Mutational analysis of a minibinder designed against a DUF4174 domain-containing protein

The target is a DUF4174 domain-containing protein.

Target sequence: MKGMKHVVSAFLAALLMATVPSGPAVAADPLADLQWKNRILLMFAKSRSDASLDKQVDVLREVRPELRERDLIVLRTAGNEETRAAIGYTSLNNGAARQLRQRFKPESSRLTIILVGKDGQEKQRWNRVVEPEEIFKIIDAMPMRQQEAGESETDS

Starting binder sequence: MDKKIKKIIKEMKEELEEILEEIDDKIWKLKDSNSEDSKEKIKIYDEIYNEAKFLYVILQFLEQ

Backbone model:
Amino acid sequence: MKGMKHVVSAFLAALLMATVPSGPAVAADPLADLQWKNRILLMFAKSRSDASLDKQVDVLREVRPELRERDLIVLRTAGNEETRAAIGYTSLNNGAARQLRQRFKPESSRLTIILVGKDGQEKQRWNRVVEPEEIFKIIDAMPMRQQEAGESETDS
Amino acid sequence: MDKKIKKIIKEMKEELEEILEEIDDKIWKLKDSNSEDSKEKIKIYDEIYNEAKFLYVILQFLEQ
């Protein structure tokens, strides 16, 4: 039994972990866990009472199966409130709304809706309520979506 | 995993997603008010939300 040598090795490993700093804290990337798994519709509103925000959520909830088929989750935030999933599920840390605003820089005076692809990049933005079919048309034109649907080998 | 069990888990997750959405809507509307009554209701809904969230996460692990 090499119990004493194992204990010493554990102490040395723990000491090395304590003395070598980790790289920059990336725990502040609120979308990192979603990359290559989900497409994201980000919605930024001036306030929770924004009627356009409510309408957009309602319209999208009528087509949940079509959203799920495309791995699309919908996130909403208003003012200085934390970001939460309005459709689908993801865990978001405190401060996600600030980080998303810093990255995407939505207009402060009106509804901003941003489609983010599975690669984590912005694909489209709007400053109005958007019909789901318009969103689906953009998603369905993406090469990765066409590969998922099995439509064409040329899109591989 | 058994095909029947996998289907049940998928259906349970979809139901939980809609429950989470409904609870979030109630919290969303209550946050427009600063009344003590609204703050108490938000606390209750947050507790329910966290219970549903915990179950959802368990189902996600079971799918893997």

The structures and binding effects described here, however plausible, are computed predictions and have not been measured.

The first variant combines W28Y and K31W, and its predicted binding is far weaker than that of the starting design. In the binder's first helix, Trp28 originally lies against target Arg48, Leu53, Arg76, Thr77 and Ala78 and hydrogen-bonds to the Arg48 backbone, while binder Lys31 pairs with target Glu82. The variant cannot be placed reliably. Loss of the broad indole ring is a plausible cause, but the mutations are not separated.

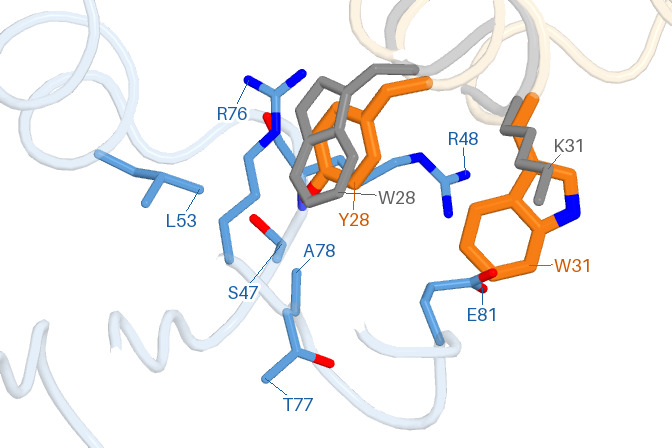
W28Y and K31W overlaid on the earlier pose near target Arg48, Leu53 and Arg76, with old side chains gray, new ones orange and target residues blue. Dashes in these pictures mark polar contacts in a single prediction; the text follows the consensus of the predictions, so the two can differ.

For this binder, E14Y, E21D and K31F together are predicted to hinder binding. Binder Glu21 forms salt bridges with target Arg61 and Arg64 and reaches Ala86, Ile87 and the Gly88 backbone. The shorter aspartate keeps the Arg64 bridge but makes only a backbone hydrogen bond with Arg61, suggesting that reach matters. Tyr14 and Phe31 still meet target Arg68 and Arg48, respectively, although the Glu82 bridge is lost.

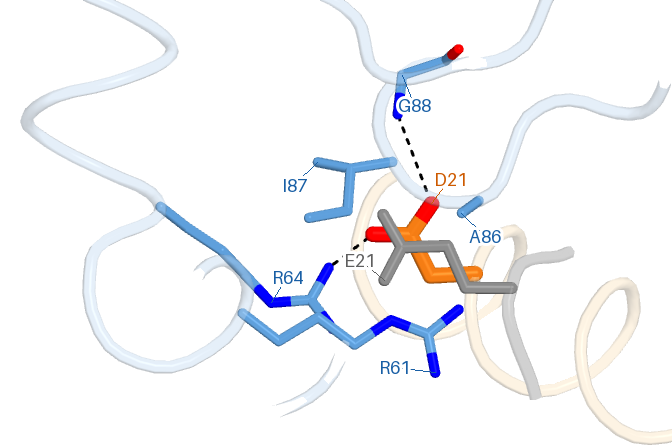
E21D with target Arg61, Arg64, Ala86, Ile87 and Gly88.

Given E21A alone, the variant is expected to fall short of the starting design. Alanine only grazes target Arg61 and Ala86, giving up the salt bridges and the hydrogen bond to Gly88. Binder Asp25 gains packing against Arg61, apparently too little to replace the missing carboxylate.

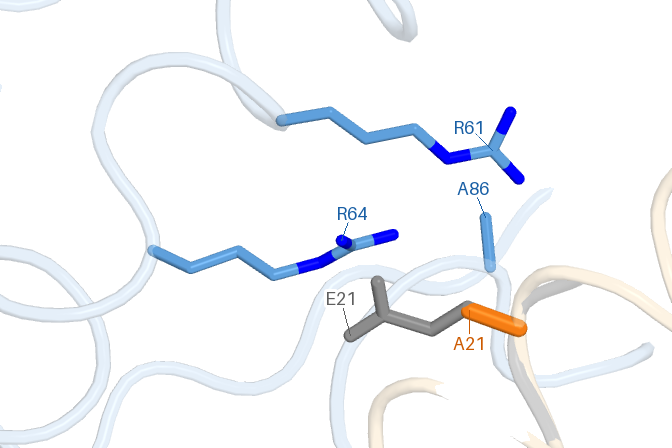
E21A with target Arg61, Arg64 and Ala86.

The pair E18K and D25N seems to hurt modelled binding. Lys18 still rests on target Arg64 but loses the salt bridge to Arg68, and Asn25 trades bridges with target Arg61 and Arg76 for a hydrogen bond to Arg76. Both mutations remove negative charge facing arginines, which probably explains the decline.

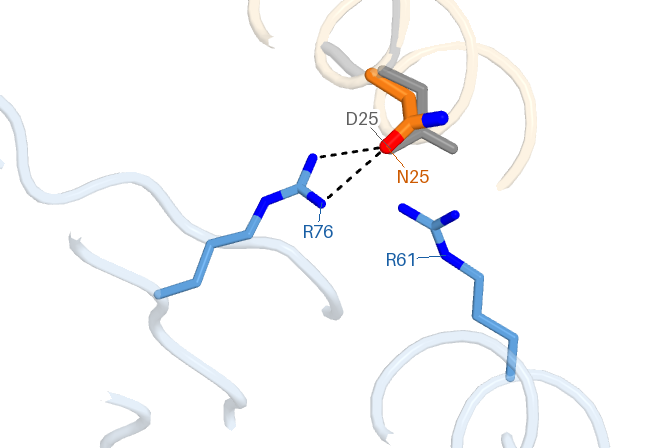
D25N with target Arg61 and Arg76.

The D32V variant is assessed next, and its predicted binding is stronger than that of the starting design. Asp32 touches target Arg48 without forming a salt bridge, whereas valine contacts both Arg48 and Ser49, so nonpolar packing may serve better here than charge. Elsewhere, binder Leu20 meets target Tyr89, and binder Asp46 and Tyr49 engage target Arg84, while the bridges from binder Asp24 to Arg84 and Lys31 to Glu82 disappear. The benefit may therefore be partly indirect. This variant becomes the current lead.

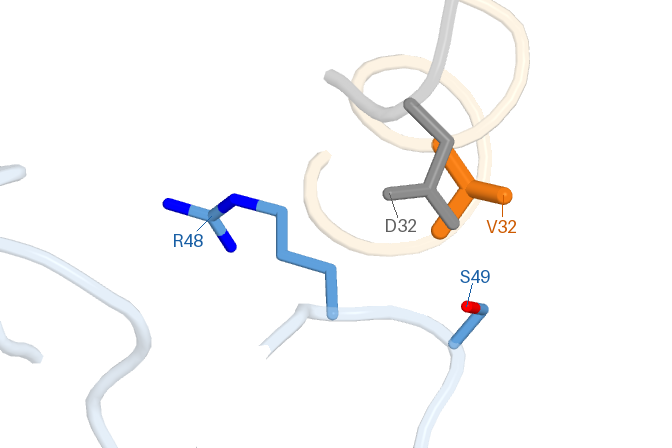
D32V with target Arg48 and Ser49.

In this background, E21W, W28Q and I58W are predicted to hinder binding severely, and no dependable bound arrangement emerges. The variant removes both the charged network of binder Glu21 and the aromatic packing of Trp28. These losses are likelier causes than the change at Ile58, which has no consistent target contact.

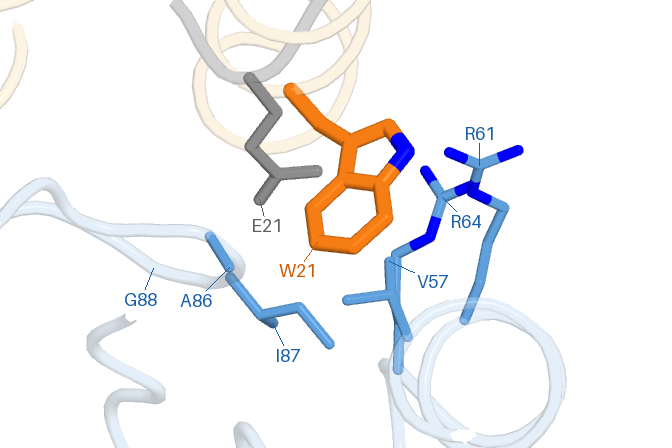
E21W with target Val57, Arg61, Arg64 and Ala86 to Gly88.

With E17N, the variant is expected to bind less well than the current lead. Asparagine preserves packing against target Gly88 but cannot keep the salt bridge to Arg68, and binder Glu14 loses a backbone hydrogen bond with that arginine. A negative charge at position 17 appears useful.

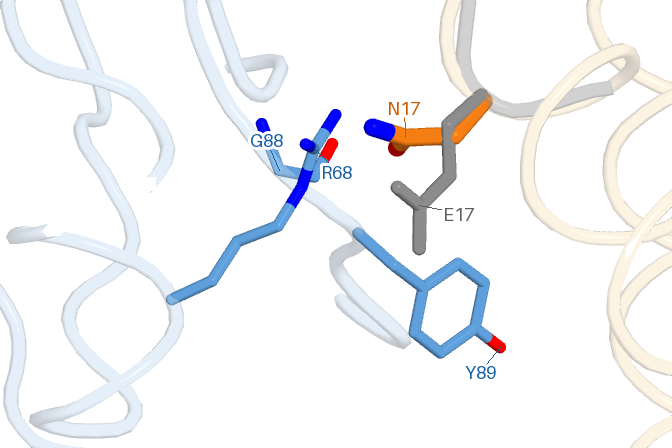
E17N with target Arg68, Gly88 and Tyr89.

Together, E14L, E17A and D24T seem to weaken computed binding. Leu14 and Ala17 make only glancing contact with target Arg68 and Gly88, respectively, and Thr24 stays against target Arg84. The salt bridges from binder Glu17 to Arg68 and Asp24 to Arg76 are gone, again suggesting a cost to removing acids, although the individual shares are unknown.

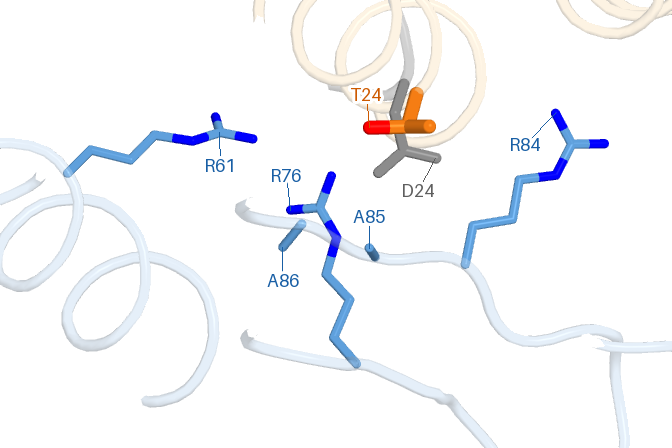
D24T with target Arg61, Arg76 and Arg84 to Ala86.

For the variant carrying K29R and K53A, predicted binding is stronger than that of the current lead. Binder position 29 has no lasting target contact with either side chain. In the second helix, Ala53 touches target Tyr89 as the lysine does, but the binder shifts and its Tyr49 now also reaches Tyr89. The smaller residue may make room for these rings to meet, though neither mutation is tested alone. Both are carried forward.

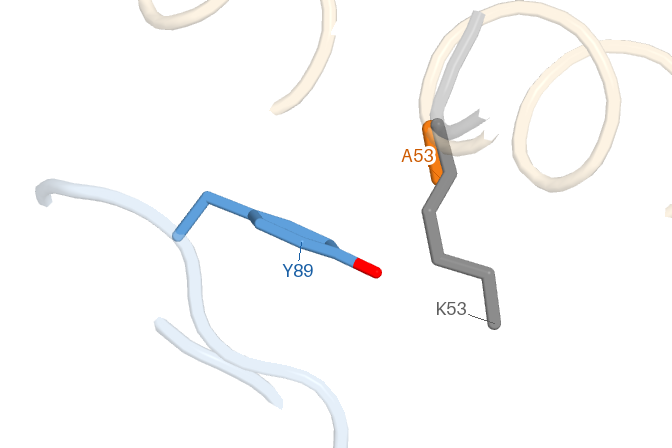
K53A with target Tyr89.

For the updated binder, Y49E hinders predicted binding. Tyrosine spans target Arg84 and Tyr89, whereas glutamate offers only a salt bridge to Arg84. As the pose shifts, binder Asp24 and Ile27 gain interactions with that arginine, but Asp46 loses its bridge and Lys31 brings a like charge close. The new ion pairs seem a poor exchange for the aromatic packing.

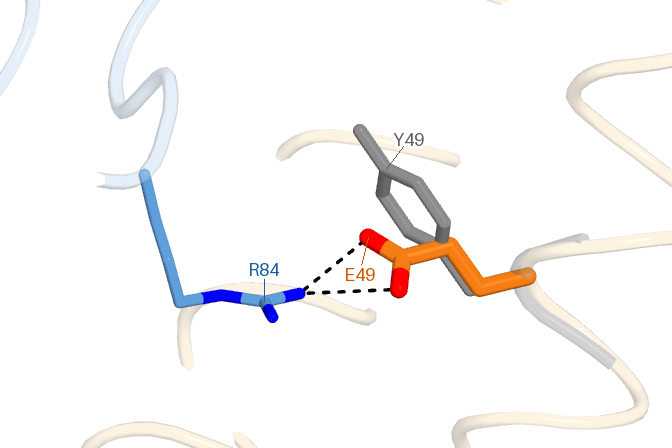
Y49E with target Arg84.

Given L16F, V32D and Y49E, the variant is expected to fall short of the current lead. Phe16 makes no regular contact, and Asp32 still touches target Arg48 but reverses an earlier favorable mutation. Glu49 again pairs with target Arg84, with loss of the tyrosine packing and of the bridge from binder Asp46. Either of the latter two mutations could account for the result.

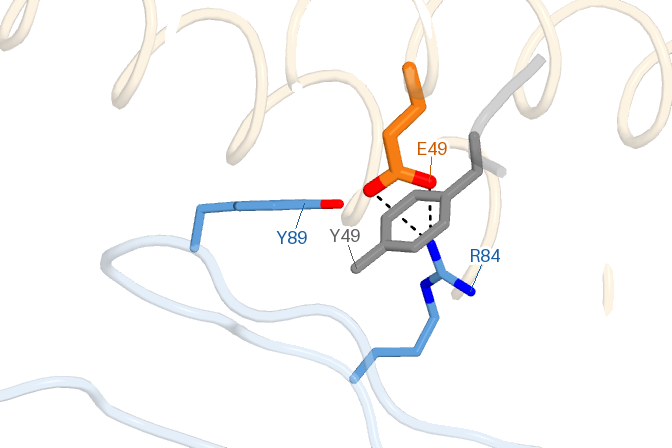
Y49E with target Arg84 and Tyr89.

The combination of E18L and D24N seems neutral for modelled binding. Leu18 remains against target Arg64 without the Arg68 bridge. Asn24 gives up the bridge to target Arg76 but hydrogen-bonds to Arg84 and the Ala85 backbone, and in the shifted pose binder Lys31 pairs again with target Glu82. Gains and losses may cancel, and the variant is not adopted.

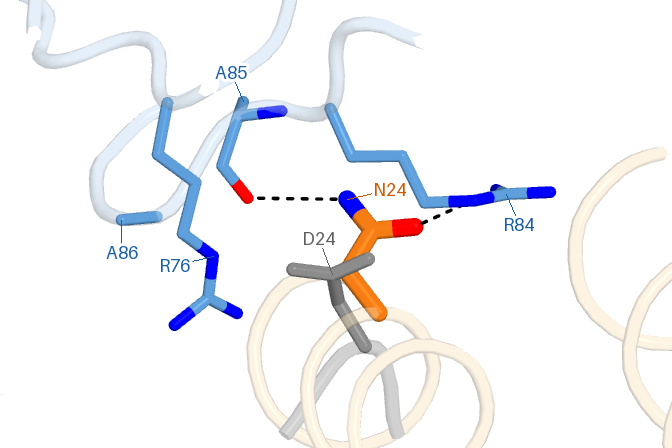
D24N with target Arg76, Arg84, Ala85 and Ala86.

When D24N is paired with Y49E, predicted binding is weaker than that of the current lead. Both new residues make polar contacts with target Arg84, but the pose moves, and the bridges from binder Asp24 to Arg76 and Asp46 to Arg84 are lost along with the Tyr49 packing. Because Y49E is unfavorable alone, it is the likelier cause.

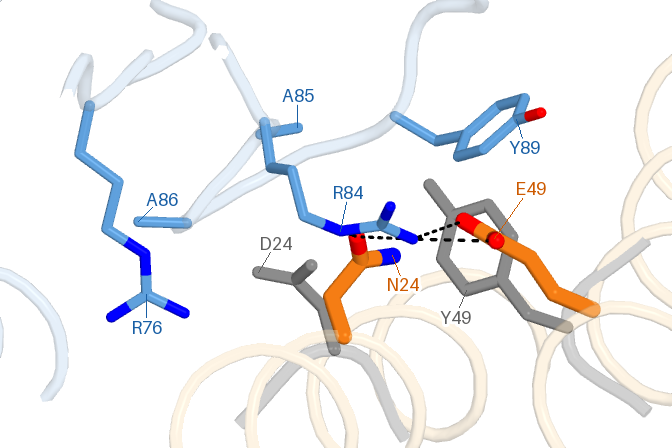
D24N and Y49E with target Arg76, Arg84 and Tyr89.

For this binder, E18L, Q60E and F61K are jointly predicted to be binding-neutral and are not retained. Binder positions 60 and 61 have no persistent target contact before or after mutation. Leu18 again keeps the packing against target Arg64, suggesting that the bridge from this position to Arg68 is dispensable.

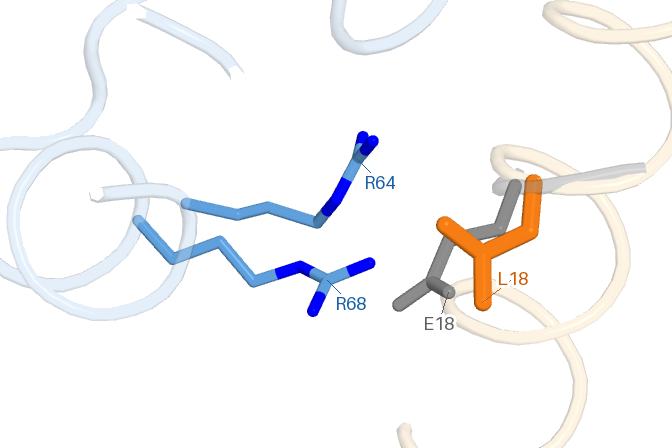
E18L with target Arg64 and Arg68.

Given K13R, E18L and V57K, the variant is expected to surpass the current lead. Arg13 does not consistently reach the target, and Leu18 behaves as before. Val57 only brushes target Tyr89, whereas the longer lysine lies against it. Since E18L also appears in two neutral variants, this added packing is an attractive explanation, but V57K is not isolated. All three mutations enter the current lead.

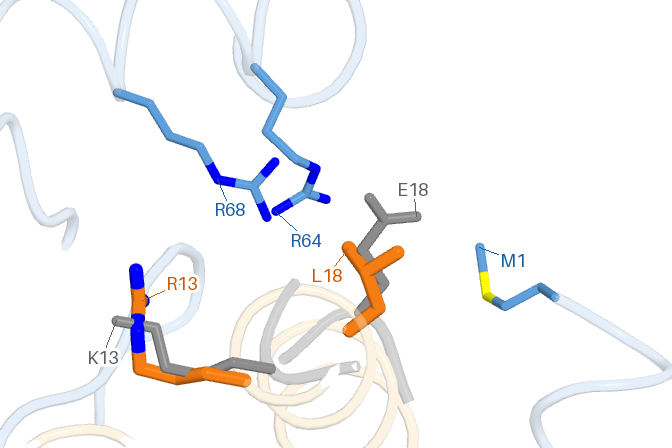
E18L and K13R with target Met1, Arg64 and Arg68.

The D46E mutation seems to leave computed binding about the same and is not kept. Either acid forms a salt bridge with target Arg84, while binder Asp24 exchanges packing for a bridge to the same arginine. Position 46 appears to tolerate the extra methylene group.

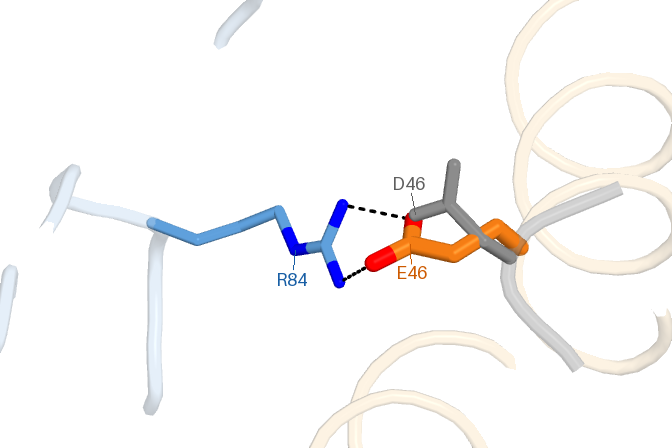
D46E with target Arg84.

The L55E variant has predicted binding on par with that of the current lead, which stays in place. Neither leucine nor glutamate maintains a target contact from this second-helix position, so the added charge presumably finds no partner.

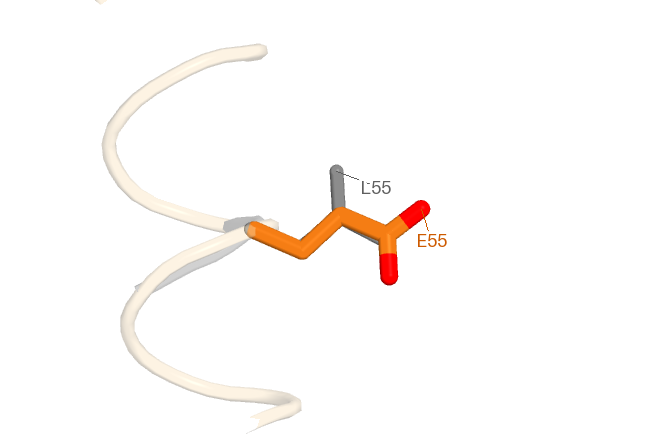
L55E, with no target residue near enough to be drawn.

For this binder, E51K is predicted to be binding-neutral and is not carried forward. Neither side chain engages the target consistently, which suggests that an acid's placement matters more than the binder's net charge.

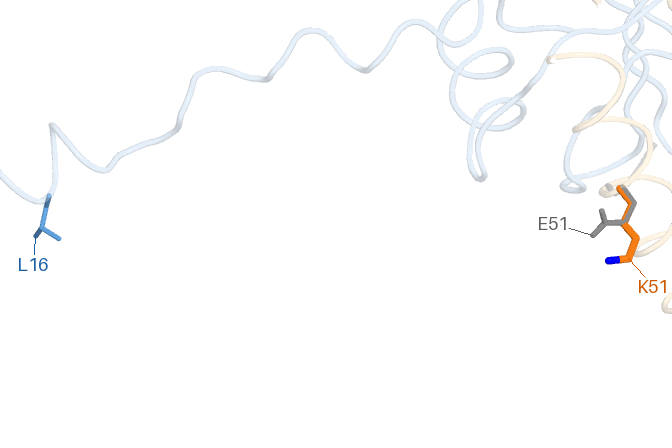
E51K with target Leu16.

Given D25I and Y56Q, the variant is expected to fall far short of the current lead. Ile25 touches target Arg61 but forfeits the salt bridges to Arg61 and Arg76, and Gln56 still meets target Tyr89, now without an aromatic ring. Binder Glu14 also loses its bridge to target Arg68, Glu21 its packing against Ala86, and Tyr49 its contact with Tyr89. The disruption spans both helices and cannot be assigned to either mutation alone.

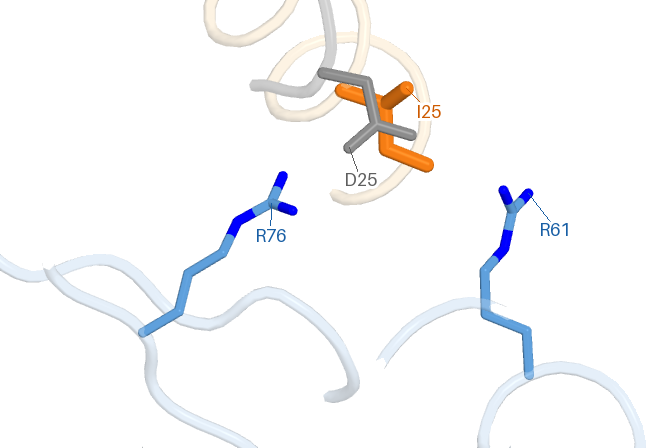
D25I with target Arg61 and Arg76.

The best design overall carries K13R, E18L, K29R, D32V, K53A and V57K. It is predicted to bind far better than the starting design, and its interface is modelled with confidence.

Final binder sequence: MDKKIKKIIKEMREELELILEEIDDKIWRLKVSNSEDSKEKIKIYDEIYNEAAFLYKILQFLEQ

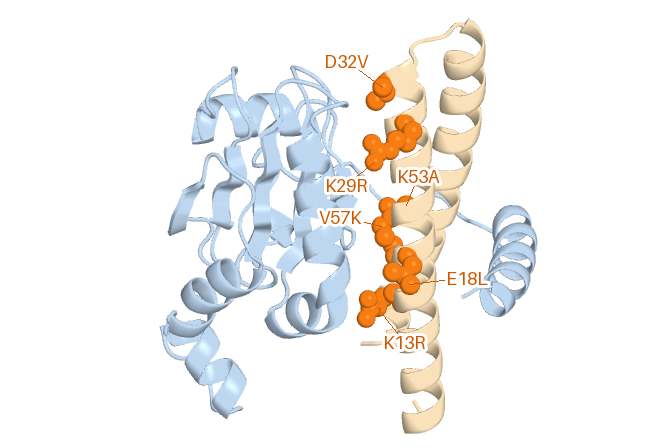
The final complex, with the target pale blue, the binder pale orange and side chains that differ from the start as orange spheres.

Against this target, the predictions favor a row of acids on the binder's first helix facing the target's arginines: Glu14 and Glu17 at Arg68, Glu21 at Arg61 and Arg64, Asp24 at Arg76, and Asp25 at Arg61 and Arg76. Single mutations support Glu17 and Glu21 most directly. Further along, the favored designs place the large ring of Trp28 on the patch around target Arg48, Leu53 and Arg76, with nonpolar Val32 beside Arg48. On the second helix, they pair an acid of either length at position 46 with target Arg84 and keep aromatic Tyr49 against Arg84 and Tyr89. Binder Leu20, Ala53, Tyr56 and Lys57 complete the packing around Tyr89.

The predictions tolerate leucine at binder position 18 and charge changes at the noncontacting positions 51 and 55. They disfavor neutralizing Glu17 or Glu21 and trading the Tyr49 ring for an acid, even one that forms a salt bridge. Replacing Asp25 or Trp28 also appears best avoided, although that evidence comes only from combined mutations.